Interviewer: The target is an antitoxin Xre/MbcA/ParS-like toxin-binding domain-containing protein from Nisaea: MSGGDSQSAGRFQRVKERKELTPVAVRTIAGLFDLWQVPAKTAAKLMNVDEGTWAAMSDGSWQGVLSVDQLERTSSLVALYRDMKEALDEDEADCWVTTGNANGPFRGKAPVDVMALGGLPVIQAVRRHVKTLQPELVS

The starting nanobody is: QVQLVESGGGLVQAGGSLRLSCAASGIIVEDYRLAWYRQDPGKQRALVARIRTKGRTNYDDSVKGRFTISRDNAKNTVHLQMNSLKPEDTAVYYCNALDLENLDIYWGQGTQVTVSS

The predicted pose of the binder on its target:
């Protein structure tokens, strides 16, 4: 999944491409939600699926194809993970999304819950917020 | 080819102990986040214990103080020491490894633990 693409090319529009990407995307997002210990109900909301579908995705039995929106959500959450590894140490990054956050955009809620409620636009906004946490100066 | 093979399960009386082992091939366990999960019939797998590459561990509240996860880098294995076992600990236990760089996740085939009263 590349960075820097806007909506100009309509990423993931081809069904054949989505079929090819779906197995690895599902495995990747399942691994990420396992690492972050995202509750199943929240994971389902983040992926815009019902809880039964999420259960099938997480255990590897799901035979569907992710939508354009769902692949964009996956790409953005993986990018968020990588941004967090740059901004936070391993232990902080492990629990950051599930820990209540007093900073203004989160108002005491866990970032994962805010993203689950708001969908892709909020996931992207959280990515932008995490980039402001990176050390701006060492010198 | 990544393979995780669990062993050490079985039948044990309440109050007893078991030591589960997971032998890994195709990965170097030192580089992975390793975990033990349990699965009850009809339910999703639930985290029991995990150990990260830097050695930090996390436990489900129901097993804290009774179970210990550890890694043996020389033997390329991960272990779960299960003490003070209760009938509620009866489940299939799975070894799990996660690549923190690319988020690839690997599972063993599971080992049955049965705790009799």
């Amino acid at each position: 999944m590349s960075g820097g693409d806007s909506q100009s090319a309509g990423r993931f529009q081809r069904v054949k491409e989505r079929k090819e990407l779906t197995p690895v995307a599902v495995r990747t997002i399942a691994g990420l939600f396992d690492l972050w210990q995202v509750p199943a109900k929240t994971a389902a909301k983040l992926m815009n699926v019902d809880e039964g579908t999420w259960a099938a995705m997480s255990d590897g039995s799901w035979q569907g194809v992710l939508s354009v929106d769902q692949l964009e959500r996956t790409s953005s959450l993986v990018a968020l993970y990588r941004d967090m590894k740059e901004a936070l140490d391993e232990d902080e990054a492990d629990c950051w999304v599930t820990t209540g956050n007093a900073n203004g955009p989160f108002r005491g809620k866990a970032p994962v819950d805010v993203m689950a409620l708001g969908g892709l636009p909020v996931i992207q906004a959280v990515r932008r917020h995490v980039k402001t946490l990176q050390p701006e100066l060492v010198s | 080819q990544v393979q995780l093979v669990e062993s050490g399960g079985g039948l044990v009386q309440a109050g007893g102990s078991l030591r589960l082992s997971c032998a890994a091939s195709g990965i170097i366990v030192e580089d992975y986040r390793l975990a033990w999960y349990r699965q009850d019939p009809g339910k999703q797998r639930a985290l029991v214990a995990r150990i990260r590459t830097k050695g930090r561990t996390n436990y489900d509240d129901s097993v804290k103080g009774r179970f210990t996860i550890s890694r043996d880098n020389a033997k390329n294995t991960v272990h779960l020491q299960m003490n003070s076992l209760k009938p509620e600990d009866t489940a299939v236990y799975y070894c799990n490894a996660l690549d923190l760089e690319n988020l690839d996740i690997y599972w063993g085939q599971g080992t049955q633990v049965t705790v009799s009263s």

Designer: All structures and binding changes here come from a model's predictions, not from measurement.

Interviewer: Numbering each chain sequentially, does R52E give the nanobody better predicted affinity?

Designer: No, far poorer. Arg52 in CDR2 forms salt bridges with the target's Glu90 and Asp94. Glutamate probably repels both, and no reliable pose emerges.

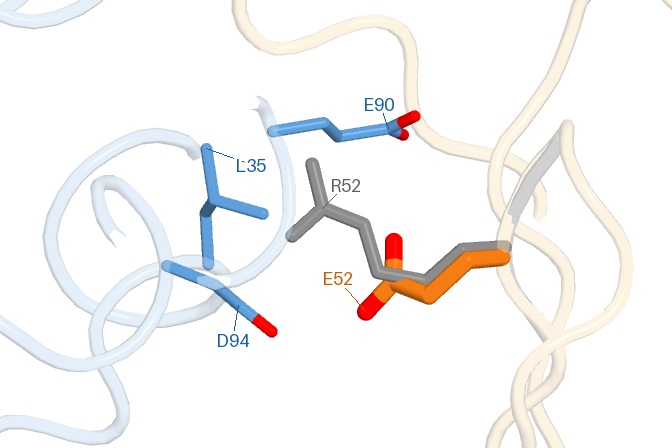
R52E overlaid on the earlier pose near Leu35, Glu90 and Asp94, with the old side chain gray, the new orange and target residues blue. Dashes in these pictures mark polar contacts in a single prediction; the discussion ignores those that don't recur across predictions.

Interviewer: How would you characterise binding with L103Y?

Designer: Severely impaired, in the prediction. Leu103 in CDR3 nestles against the target's Thr28, Leu32 and Tyr81. Tyrosine may be too bulky and polar there; its complex is uncertain.

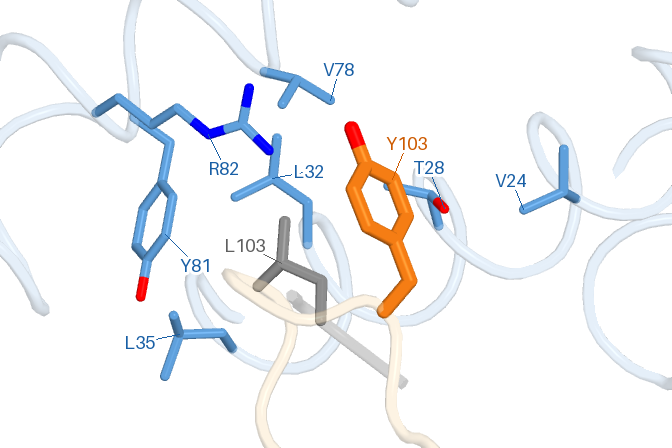
L103Y overlaid on the earlier pose near target Thr28, Leu32 and Tyr81.

Interviewer: Does R50T tighten or loosen the modelled complex?

Designer: It loosens it greatly, leaving no convincing pose. Arg50 in CDR2 hydrogen-bonds to the target's Leu35 backbone and pairs with Asp94. Threonine is uncharged and probably too short for either.

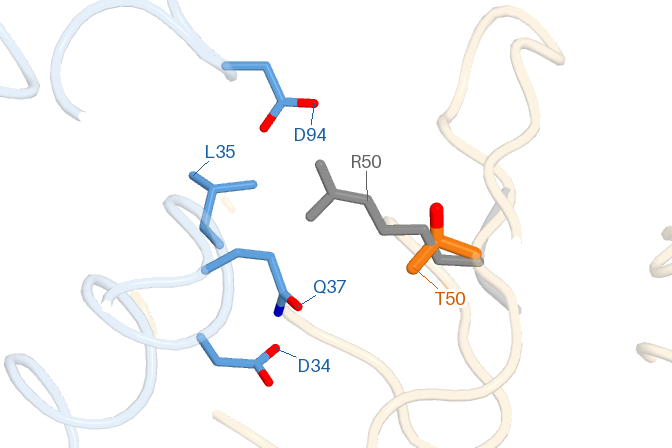
R50T overlaid on the earlier pose near target Leu35 and Asp94.

Interviewer: Do R52F and T53R together raise predicted affinity?

Designer: Yes, and both enter the working design. Phe52 gives up arginine's salt bridges but lies against the target's Leu35 and Asp94. Arg53 replaces threonine's hydrogen bond to Glu90 with a salt bridge. The binder's Arg56 also gains Asp94, while Lys54 stops packing against Glu90. Neither substitution can take the credit alone.

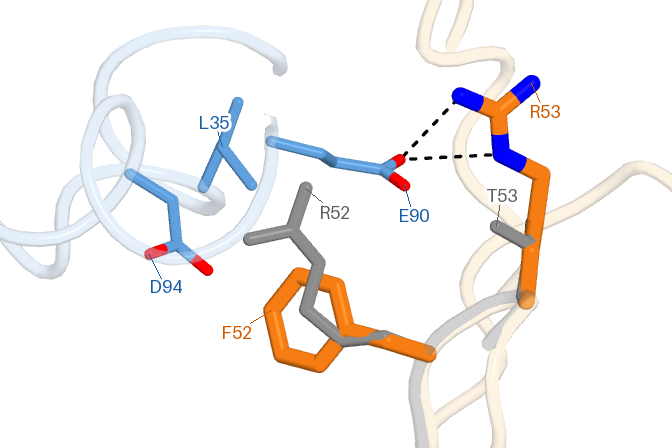
R52F and T53R with target Leu35, Glu90 and Asp94.

Interviewer: What is the predicted outcome of R56H?

Designer: Much weaker binding, without a dependable pose. Arg56 in CDR2 pairs with the target's Asp91 and Asp94, which shorter, mostly neutral histidine probably cannot do.

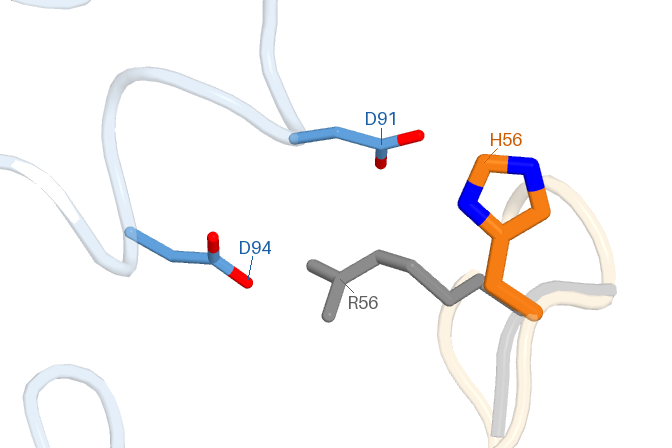
R56H overlaid on the earlier pose near target Asp91 and Asp94.

Interviewer: Does the modelled complex tighten with R50I?

Designer: It loosens sharply, and the placement is uncertain. Isoleucine's side chain cannot donate Arg50's hydrogen bond to the target's Leu35 backbone.

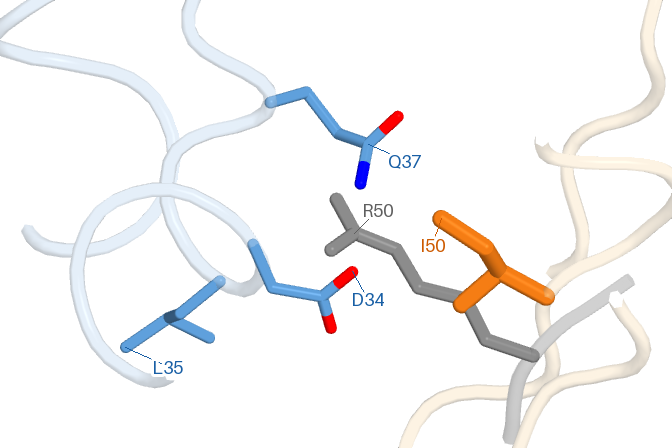
R50I with target Asp34, Leu35 and Gln37.

Interviewer: Is affinity expected to improve with R33A?

Designer: No, it falls a long way. Arg33 in CDR1 forms a salt bridge with the target's Asp34, whereas alanine makes no lasting contact. The binder's Arg50 switches from the Leu35 backbone to Asp34, apparently without compensating.

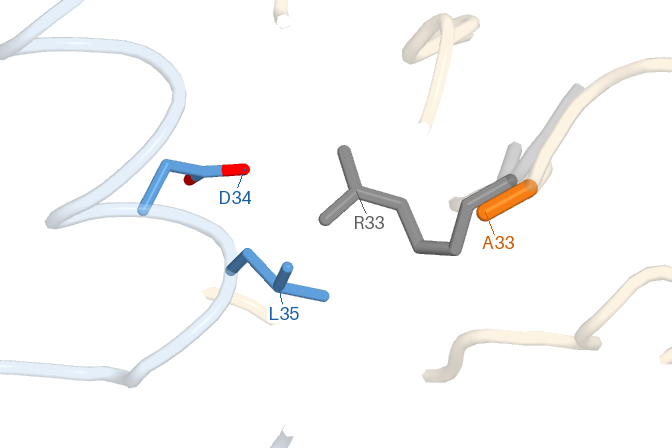
R33A with target Asp34 and Leu35.

Interviewer: How does L100F fare in the model?

Designer: Binding is badly impaired. Leu100 in CDR3 rests on the target's Leu35, and its backbone hydrogen-bonds to Tyr81 and Lys85. A ring might displace that backbone, though there is no trustworthy pose to check.

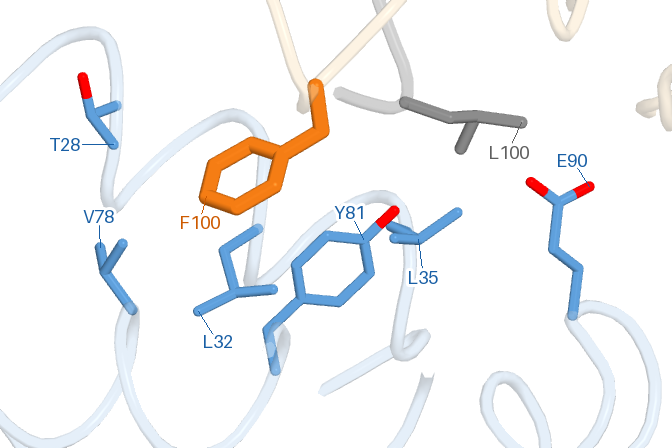
L100F with target Leu32, Leu35 and Tyr81.

Interviewer: Is the predicted complex tighter or looser with R50N?

Designer: Looser. Asparagine can donate hydrogen bonds, yet loses the one to the target's Leu35, suggesting that reach matters. The binder's Asp104 gains a salt bridge with the target's Arg27, but the working design stands.

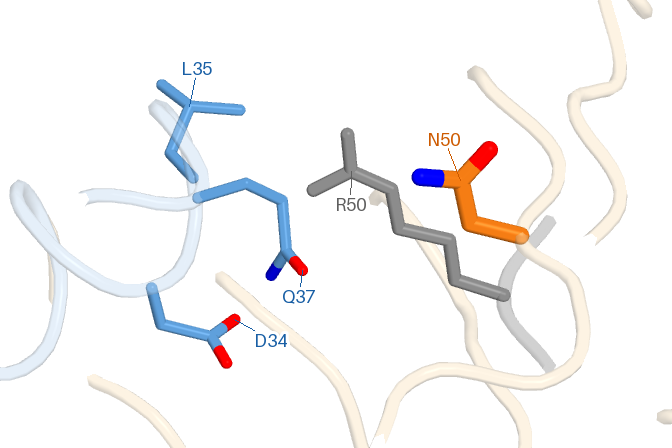
R50N with target Asp34, Leu35 and Gln37.

Interviewer: Does F52I give better computed affinity?

Designer: No, much poorer. Isoleucine touches the target's Glu90 instead of Leu35 and Asp94. Being hydrophobic seems insufficient; phenylalanine's broad ring probably covers that surface better.

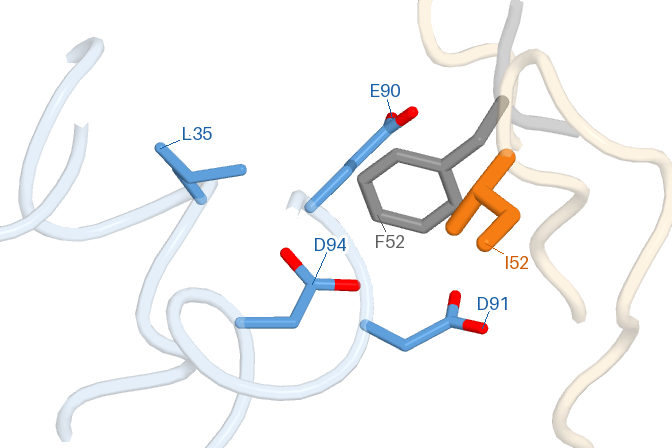
F52I with target Leu35, Glu90 and Asp94.

Interviewer: What does N102T do to predicted binding?

Designer: It improves it, so Thr102 is kept. Both asparagine and threonine at this CDR3 position only graze the target's Thr28, so the contacts don't explain the gain.

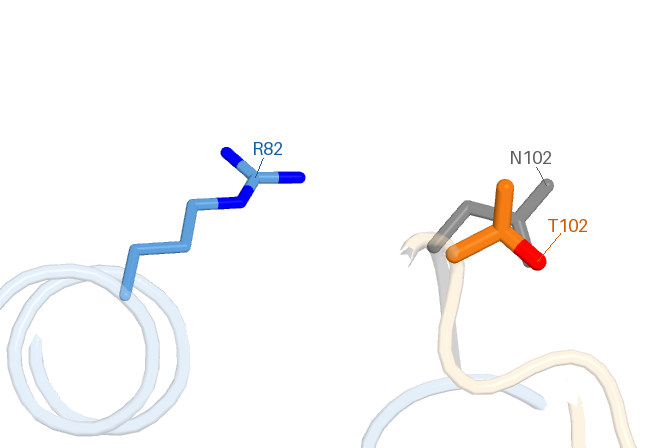
N102T with target Arg82.

Interviewer: Does D104F tighten or loosen things in the model?

Designer: It tightens the complex and joins the working design. Asp104 in CDR3 has no persistent contact, while phenylalanine settles against the target's Val24 and Arg27. That added packing plausibly outweighs a lost hydrogen bond between framework Tyr37 and the target's Gln37.

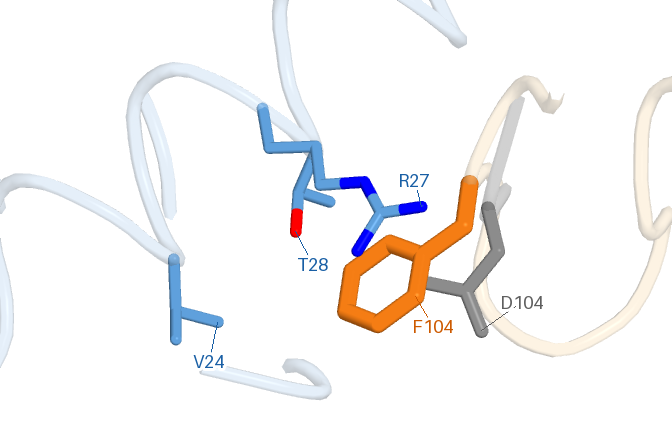
D104F with target Val24, Arg27 and Thr28.

Interviewer: Is predicted affinity any better with L103E?

Designer: No, far worse. The nanobody adopts a different pose, with Glu103 hydrogen-bonding to the target's Trp96, Asn101 and His129. Leucine's largely hydrophobic site at Thr28, Leu32 and Tyr81 probably cannot accommodate a charge.

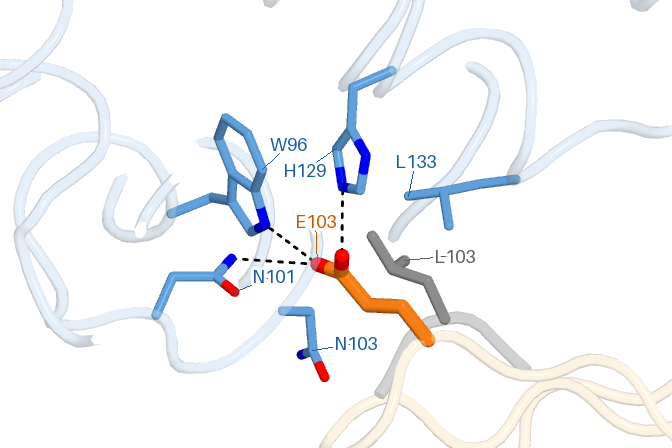
L103E with the old binder overlaid on the new pose, near target Trp96, Asn101 and His129.

Interviewer: How would you describe the step to L98F?

Designer: Predicted binding is greatly impaired, with no clear pose. Leu98 in CDR3 sits against the target's Gly31 and Leu35. Glycine allows a close approach to the helix, probably leaving little room for a ring.

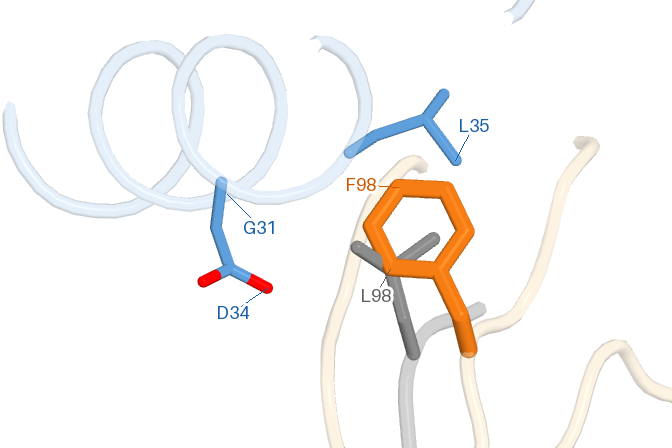
L98F with target Gly31, Asp34 and Leu35.

Interviewer: Do R50S and R53K together tighten the modelled complex?

Designer: They loosen it. Ser50 loses the bond to the target's Leu35, and Lys53 only brushes Glu90, where arginine forms a salt bridge. The binder's Tyr37 regains its bond to Gln37. This step cannot separate the two substitutions' effects.

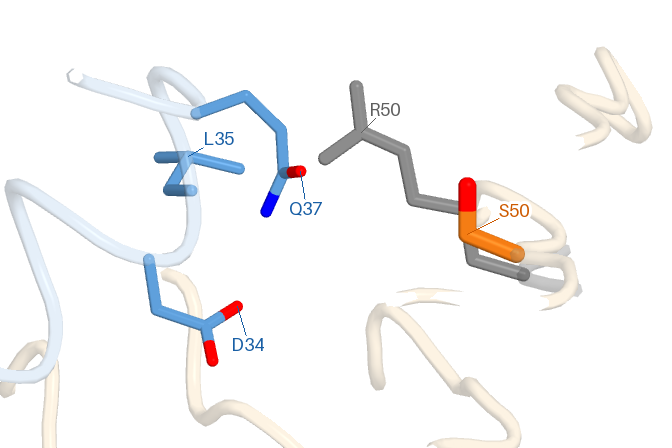
R50S with target Asp34, Leu35 and Gln37.

Interviewer: Does R53W improve predicted affinity?

Designer: No, it lowers it. Tryptophan leans on the target's Glu90 but forms no salt bridge, suggesting that charge serves better than bulk here.

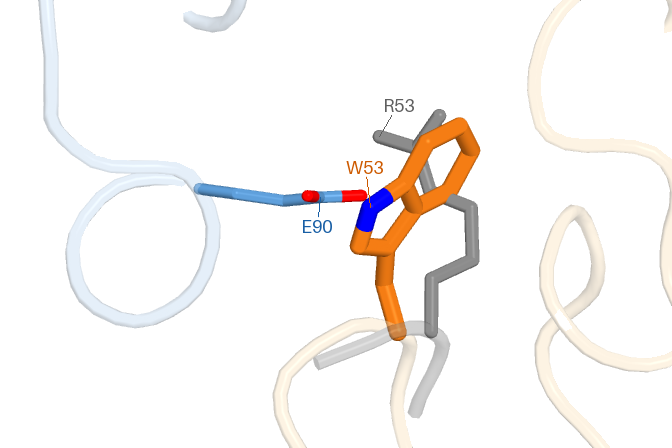
R53W with target Glu90.

Interviewer: Which design comes out best?

Designer: The one carrying R52F, T53R, N102T and D104F, with a confidently modelled interface and far better predicted binding than the start: QVQLVESGGGLVQAGGSLRLSCAASGIIVEDYRLAWYRQDPGKQRALVARIFRKGRTNYDDSVKGRFTISRDNAKNTVHLQMNSLKPEDTAVYYCNALDLETLFIYWGQGTQVTVSS

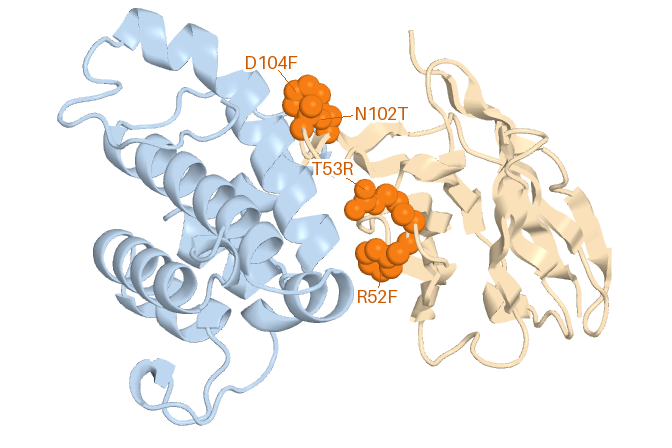
The whole final complex, target pale blue and binder pale orange, with side chains that differ from the start as orange spheres.

Interviewer: What does this target want from a binder?

Designer: The predictions favor arginines at binder positions 33, 53 and 56, facing the target's Asp34, Glu90 and Asp91, and at 50, reaching the Leu35 backbone. They favor leucines at 98, 100 and 103 against the surface around Gly31, Leu32, Leu35 and Tyr81. Phenylalanine suits 52, alongside Arg53, and 104, against Val24 and Arg27. Threonine is preferred at 102, for unclear reasons. The binder's Tyr37 and Ile105 also contact Asp34, and Glu101 pairs with Lys85, though none is varied.

The predictions argue against shortening those arginines, swapping those leucines for aromatics, putting isoleucine at 52 or tryptophan at 53, and placing negative charge at 52 or 103.